Our target is a DUF4296 domain-containing protein from Saprospiraceae.

Target sequence: MKNFYLFFLFFVIVISCNRDQKKVPIQEDMMVNVLTDLYFVEAYFESLSGNLKDSMIAVKKLEVLAKYGLTDSIFNEAGKYYSRNDKLMEQIENKVVEQVDKLIKVDSLKQKN

Starting antibody Fv, with each chain numbered sequentially: VH: EVQLQQSGAELVKPGASVKLSCTASGFAFTIRYWHWVKQRPEKGLEWIGRIKPKNGNIKYDPKFQDKATITADTSSNTAYLQLSSLTSEDTAVYYCAGSADDGFHYWGQGTTLTVSS VL: DIQMTQSPASLSASVGETVTITCRASGNINNKLAWYQQKQGKSPQLLVYNANTLEDGVPSRFSGSGSGTQYSLKINSLQPEDFGSYYCQHYYNPPYTFGGGTKLEIK

Folding the sequences together gives this model.
Amino acid sequence: MKNFYLFFLFFVIVISCNRDQKKVPIQEDMMVNVLTDLYFVEAYFESLSGNLKDSMIAVKKLEVLAKYGLTDSIFNEAGKYYSRNDKLMEQIENKVVEQVDKLIKVDSLKQKN
Amino acid sequence: EVQLQQSGAELVKPGASVKLSCTASGFAFTIRYWHWVKQRPEKGLEWIGRIKPKNGNIKYDPKFQDKATITADTSSNTAYLQLSSLTSEDTAVYYCAGSADDGFHYWGQGTTLTVSS
Amino acid sequence: DIQMTQSPASLSASVGETVTITCRASGNINNKLAWYQQKQGKSPQLLVYNANTLEDGVPSRFSGSGSGTQYSLKINSLQPEDFGSYYCQHYYNPPYTFGGGTKLEIK
């Protein structure tokens, strides 16, 4: 009887914590993946300039967001969410850098072969 | 592949200033940390400071606080180290390096600075 | 500020031997430690970061260990290309100080 009550109480506490995380517009791991793809989009068009560059990046941004089932509105809300705390944003950005570097290394090896 | 290309060797007189550059090829320049490291002949490595270009977050070793100024230009993916009031103690090879919150994964080729009358 | 004490300052060893270089921090650096190799006239190259994570492309004969204030770099089965200088560095809190270095000479 006492063990069942303690297990039930612990289960309720876990549910409450999950409800607090429900306000996150984009979860951290997904946000890292989205930002990684957007940095590659920017780099792909780096040789362009002016209105053509901006237009092509804008189109590709929407394509990236659609890949993850996201709208521009949700992405902007997530940007505000993660930017509220410099340390939180820094953690995201450090993970993005690590992921970018891993992917660049794989691509570089393919091009050499 | 991320590559760091540093500016060429400098020969300068005592009391002058110099501005060294480090241009990164690759991705995500603005959210990386860019470090400067000094190495005098037959000496070890000394960390000078770092910048994160996106927010201009700069940290210096206190012993370089009055000697060095670190800046970055995001439009050219270039970090800079300016050294003022040069003396013979500033004669060294200066490296730039790139990191996240871990070790320095990318290094420039080094710039030799010689301060001589 | 955290100081890094590296030993030995110089080391001579034969091809095929195993060597260990040590680094002591003056305070806890929570595994925020890297090892670099620098060959004569070249830039430093990252070998190990976060105390025990091997950088991609570095041979598996290199390994890092330690925690708290005590750290080691081990090089198994030395090769001719391993000669040069080795440096530890912490990146726990600025300034990110380096150890004094170890010059490894191959007999």

Nothing here is measured: every structure and every effect on binding is a computed prediction.

## Trial 1: H:K52N and H:A100N

We mark the binder's heavy and light chains H: and L:, and leave target residues unprefixed. H:Lys52, in CDR-H2, forms a salt bridge with Glu93, while H:Ala100, in CDR-H3, rests against Val97. Both become asparagine.

Modeling suggests that the binder loses much of its affinity, and no reliable pose emerges. Asparagine removes a charge at one site and brings a polar group to a greasy valine at the other. Either could hurt, so we keep the starting design as our incumbent, the best so far.

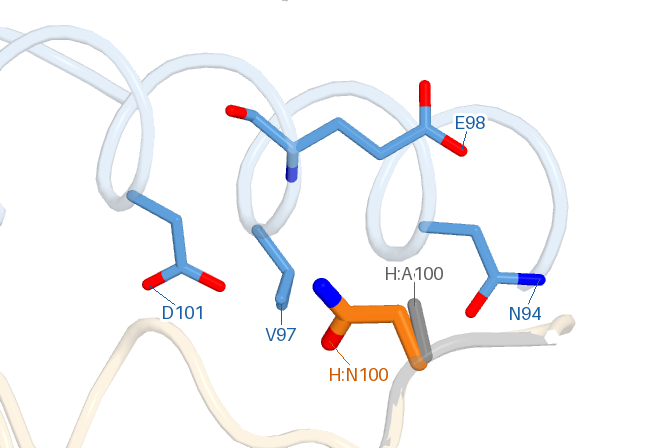
H:A100N overlaid on the earlier pose near Asn94, Val97, Glu98 and Asp101, with the old side chain gray, the new one orange and target residues blue. Dashes in these pictures mark polar contacts in a single prediction; the text goes by what most predictions agree on, which may be fewer bonds.

## Trial 2: H:Y106W

H:Tyr106, in CDR-H3, lies against the target's Asp101 and hydrogen-bonds to it.

Predicted binding with tryptophan worsens sharply, and the model cannot place the binder with confidence. Perhaps the larger ring fits poorly, and it lacks tyrosine's hydroxyl. Tyrosine stays.

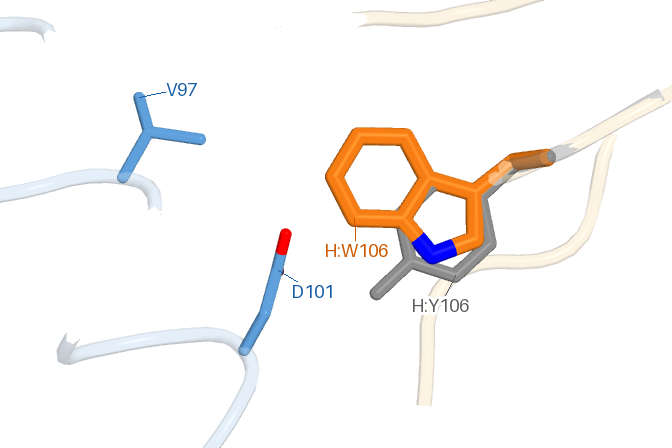
H:Y106W overlaid on the earlier pose beside Val97 and Asp101.

## Trial 3: H:R32I and H:Y33F

Now to CDR-H1. H:Arg32 leans on Val97 and pairs with Asp101, and H:Tyr33 hydrogen-bonds to Glu90.

After these swaps, the binder is predicted to bind far more loosely, with no dependable pose. Both strip away polar groups that serve the target's carboxylates, though we cannot divide the blame. We keep neither.

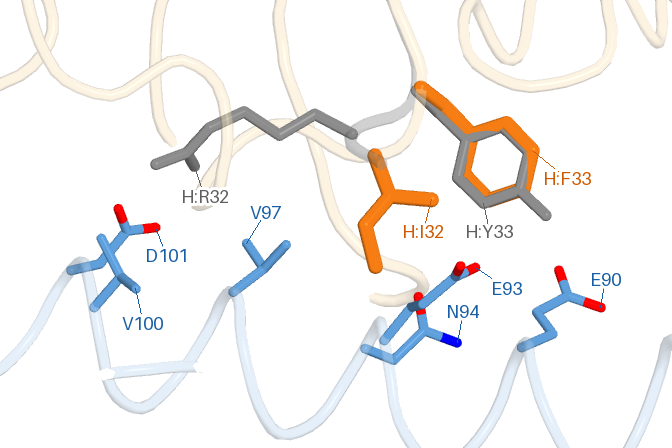
H:R32I and H:Y33F overlaid on the earlier pose, facing Glu90, Glu93, Val97 and Asp101.

## Trial 4: H:T30L and H:K52L

H:Thr30, in CDR-H1, only grazes Tyr39, and H:Lys52 has its salt bridge to Glu93.

With leucine at both positions, we expect the binder to hold the target much less strongly. Its placement becomes uncertain. Leucine cannot answer Glu93's charge, and extra bulk at H:30 may also interfere. The incumbent stands.

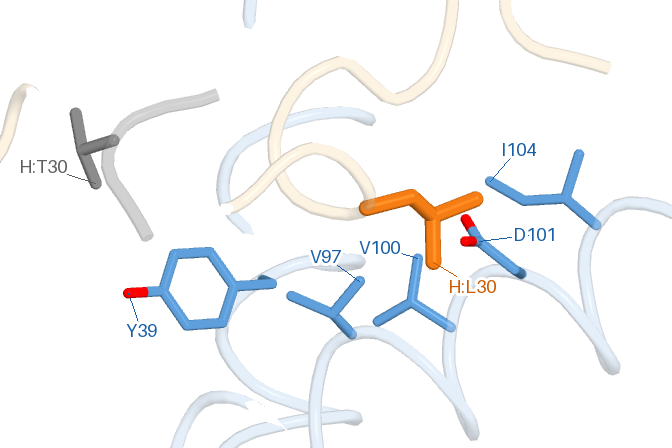
H:T30L overlaid on the earlier pose near Tyr39, Val97, Val100 and Ile104.

## Trial 5: H:I58T and H:D102R

H:Ile58, in CDR-H2, has no lasting contact with the target. H:Asp102, in CDR-H3, sits close to Glu98, negative beside negative.

In terms of predicted binding, this pair makes the binder superior to the incumbent, and we carry both forward. H:Arg102 lies along Glu98 and forms a salt bridge, while H:Thr58 still makes no steady contact. The pose shifts too: H:Phe27 leaves Phe40 and Ala43 and meets Asp101, and H:Ala28 trades packing on Tyr39 for a backbone hydrogen bond. Turning repulsion into attraction is an appealing explanation, but this trial cannot separate the swaps.

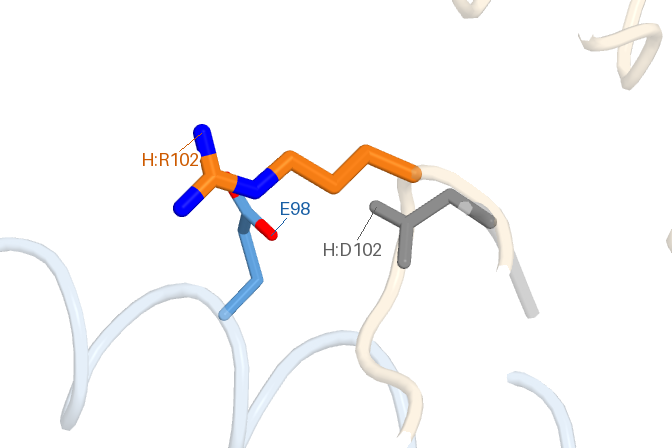
H:D102R beside Glu98.

## Trial 6: H:R102P

Next, proline replaces the H:Arg102 that pairs with Glu98.

Here's what that does in the model: it lowers affinity greatly. Proline scarcely reaches Glu98, the pose moves, and H:Tyr33 loses contacts with Glu90 and Glu93. The missing salt bridge probably matters, and proline may also distort the loop. Arginine stays.

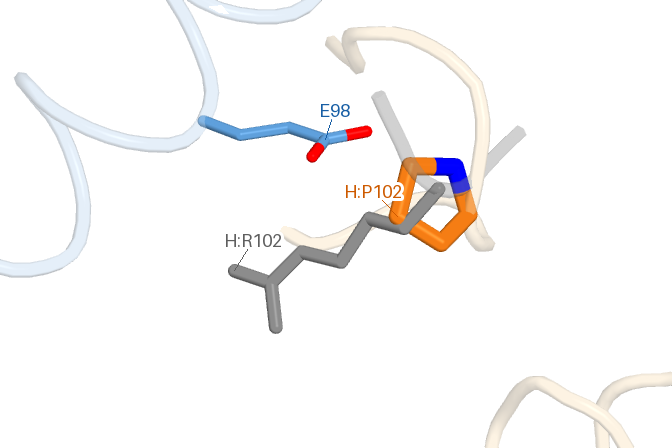
H:R102P beside Glu98.

## Trial 7: H:H105L

H:His105, in CDR-H3, just brushes the target's Asp101.

Modeling suggests that, with leucine here, the binder retains about the same affinity. Leucine's contact is equally faint. Elsewhere, H:Ser99 gains a hydrogen bond to Asn94 and L:Tyr96 settles against Glu90, while H:Ala100 and H:Arg102 lose some packing. These changes may cancel out, and we keep histidine.

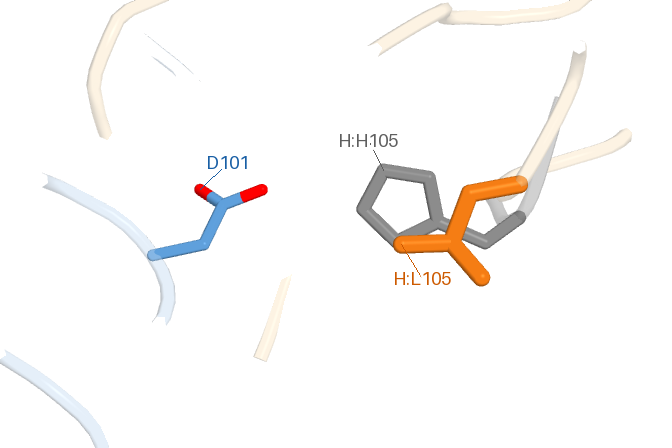
H:H105L beside Asp101.

## Trial 8: H:R102S

We return to H:Arg102 and its salt bridge with Glu98, this time trying serine.

Predicted binding worsens, so the incumbent remains. Serine makes no steady contact, and H:Phe27 slides back toward Phe40 and Ala43. Since serine lacks proline's backbone constraint and still falls short, arginine's reach and charge seem valuable in themselves.

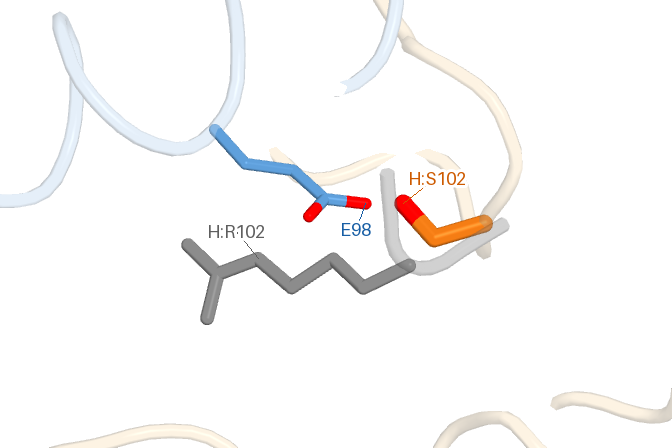
H:R102S near Glu98.

## Trial 9: H:A28L and H:K52R

H:Ala28, in CDR-H1, hydrogen-bonds to Tyr39 through its backbone. H:Lys52 lies against Glu93 and pairs with it.

After these swaps, the binder is predicted to bind more loosely, and we set the pair aside. H:Leu28 nestles against Tyr39, Val97 and Val100, but the backbone hydrogen bond is gone. H:Arg52 keeps the Glu93 bridge and leans on Glu90. The pose shifts, pulling H:Ile31 off Tyr39, so the new packing may cost more than it earns.

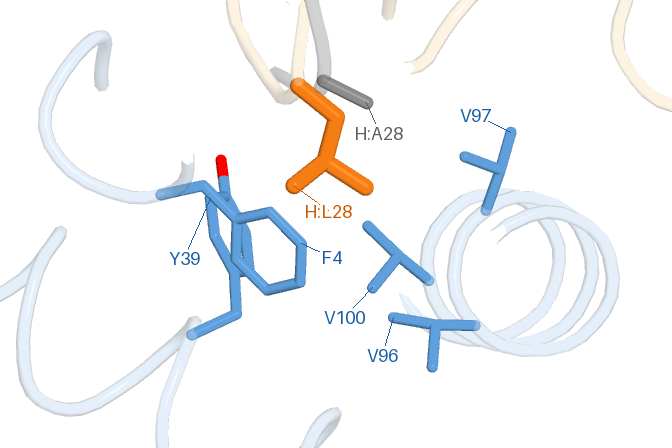
H:A28L near Tyr39, Val96, Val97 and Val100, with the old binder overlaid on the new pose.

## Trial 10: H:Y106N and L:Y92F

By now H:Tyr106 only skims Asp101. L:Tyr92, in CDR-L3, has a backbone hydrogen bond with Gln91.

With both swaps, we expect the binder to bind less strongly, and neither is kept. The new residues make no steady target contact, and H:Phe27 loses Asp101. Phenylalanine has the same backbone as tyrosine, so the lost hydrogen bond may reflect a small movement of the loop. Which swap is responsible remains unclear.

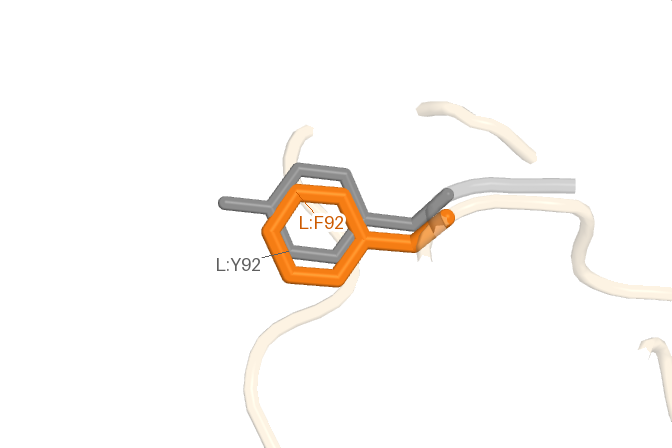
L:Y92F, with the old binder overlaid on the new pose and no target residue close enough to draw.

## Trial 11: H:K52R

Here we change only H:Lys52, the partner of Glu93.

In modeled binding to the target, arginine makes this design superior, and it becomes the incumbent. The packing and salt bridge with Glu93 persist, so the contacts alone don't explain the gain. Arginine's broad, flat guanidinium may simply engage the carboxylate better. Looking back, this points to H:Leu28 as the liability in trial 9.

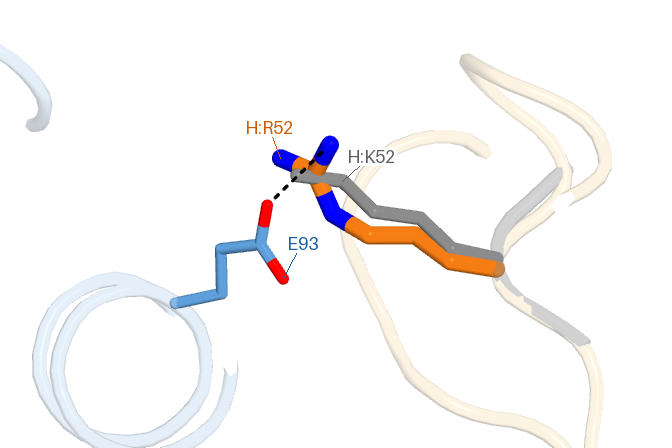
H:K52R beside Glu93.

## Trial 12: H:R32H and H:R102N

H:Arg32 touches Val97 and bridges to Asp101, while H:Arg102 bridges to Glu98.

Here's the predicted effect: affinity drops steeply, and no convincing pose remains. Both replacements are shorter and largely uncharged, which probably leaves those acids without their partners. We cannot apportion the loss, and both arginines stay.

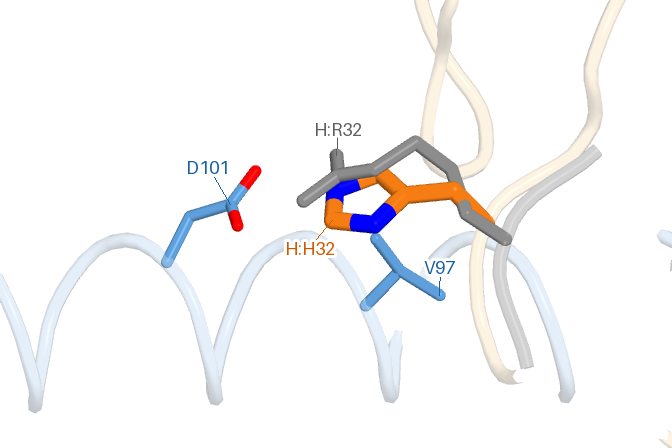
H:R32H overlaid on the earlier pose beside Val97 and Asp101.

## Trial 13: H:K59R

H:Lys59, in CDR-H2, forms a salt bridge with Asp86.

Modeling suggests that, with arginine, the binder loses a great deal of affinity. H:Arg59 finds no steady partner, and L:Pro94 comes away from Glu90. The charge is unchanged, so shape is the likely problem: the swap that suits H:52 does not suit this site. Lysine stays.

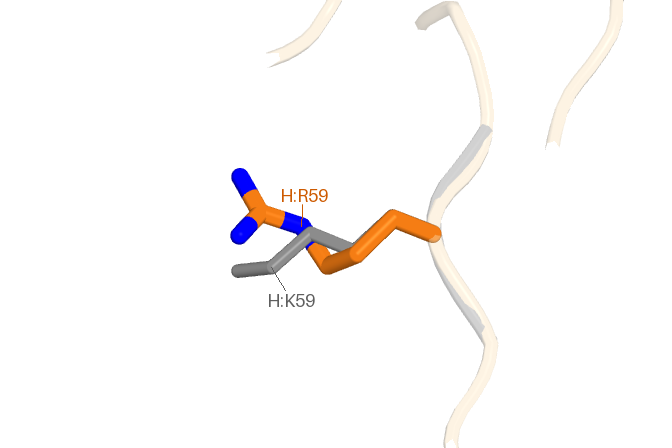
H:K59R, with the old binder overlaid on the new pose and no target residue close enough to draw.

## Trial 14: H:R32M and H:R52K

H:Arg32 contacts Val97 and Asp101, and H:Arg52 pairs with Glu93.

Predicted binding with these swaps worsens greatly, leaving no trustworthy pose. Methionine could cover the valine but cannot form a salt bridge, and lysine undoes the gain of trial 11. Because earlier designs dock with H:Lys52, methionine is the stronger suspect. We keep the incumbent.

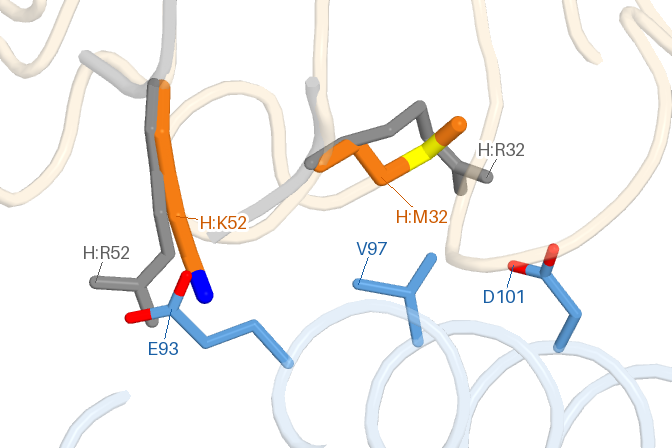
H:R32M and H:R52K overlaid on the earlier pose near Glu93, Val97 and Asp101.

## Trial 15: H:K59R and L:Y96H

H:Lys59 pairs with Asp86, and L:Tyr96, in CDR-L3, hydrogen-bonds to Glu90.

After these swaps, the binder is expected to bind far more loosely, and its pose is unresolved. Histidine may be too short to reach Glu90, but H:K59R is already damaging alone, so we cannot judge L:Y96H separately. Neither is kept.

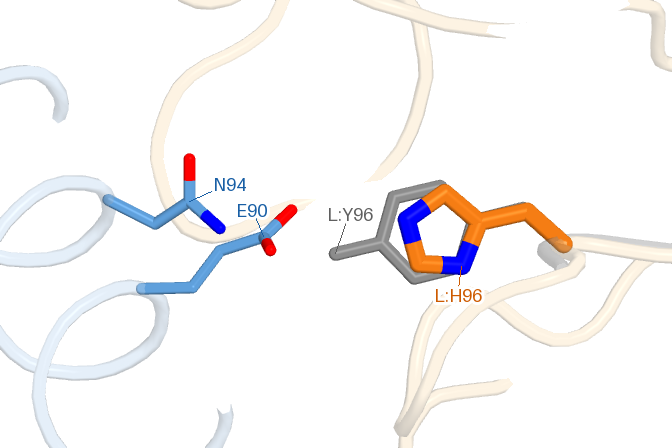
L:Y96H overlaid on the earlier pose near Glu90 and Asn94.

## What this target wants

The best design comes from trial 11 and carries H:K52R, H:I58T and H:D102R. It is predicted to bind far better than the start, with moderate confidence in the interface.

Final sequence: VH: EVQLQQSGAELVKPGASVKLSCTASGFAFTIRYWHWVKQRPEKGLEWIGRIRPKNGNTKYDPKFQDKATITADTSSNTAYLQLSSLTSEDTAVYYCAGSADRGFHYWGQGTTLTVSS VL: DIQMTQSPASLSASVGETVTITCRASGNINNKLAWYQQKQGKSPQLLVYNANTLEDGVPSRFSGSGSGTQYSLKINSLQPEDFGSYYCQHYYNPPYTFGGGTKLEIK

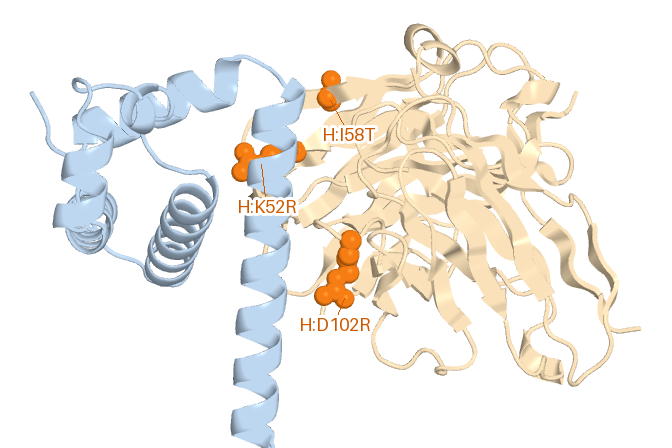
The final complex, with the target pale blue, the binder pale orange and side chains that differ from the start as orange spheres.

The predictions favor positive side chains along this acidic, helical surface. Single swaps support arginine at H:52 for Glu93, arginine at H:102 for Glu98, and lysine at H:59 for Asp86. H:Arg32 also looks important for Asp101, although it is only ever changed in pairs. H:Arg50, H:Lys54 and L:Asp56 add salt bridges to Glu90, Glu42 and Lys105, respectively.

Around these charges, the model places H:Phe27 on Val100 and Ile104, H:Ile31 on Tyr39 and Val97, and H:Ala100 on Val97, suggesting that these positions should stay nonpolar. Tyrosines at H:33, L:92 and L:96 hydrogen-bond to Glu93, Lys87 and Glu90, respectively.

The predictions argue against neutralizing the salt bridges, against added bulk at H:106 and probably H:28, and against treating lysine and arginine as interchangeable.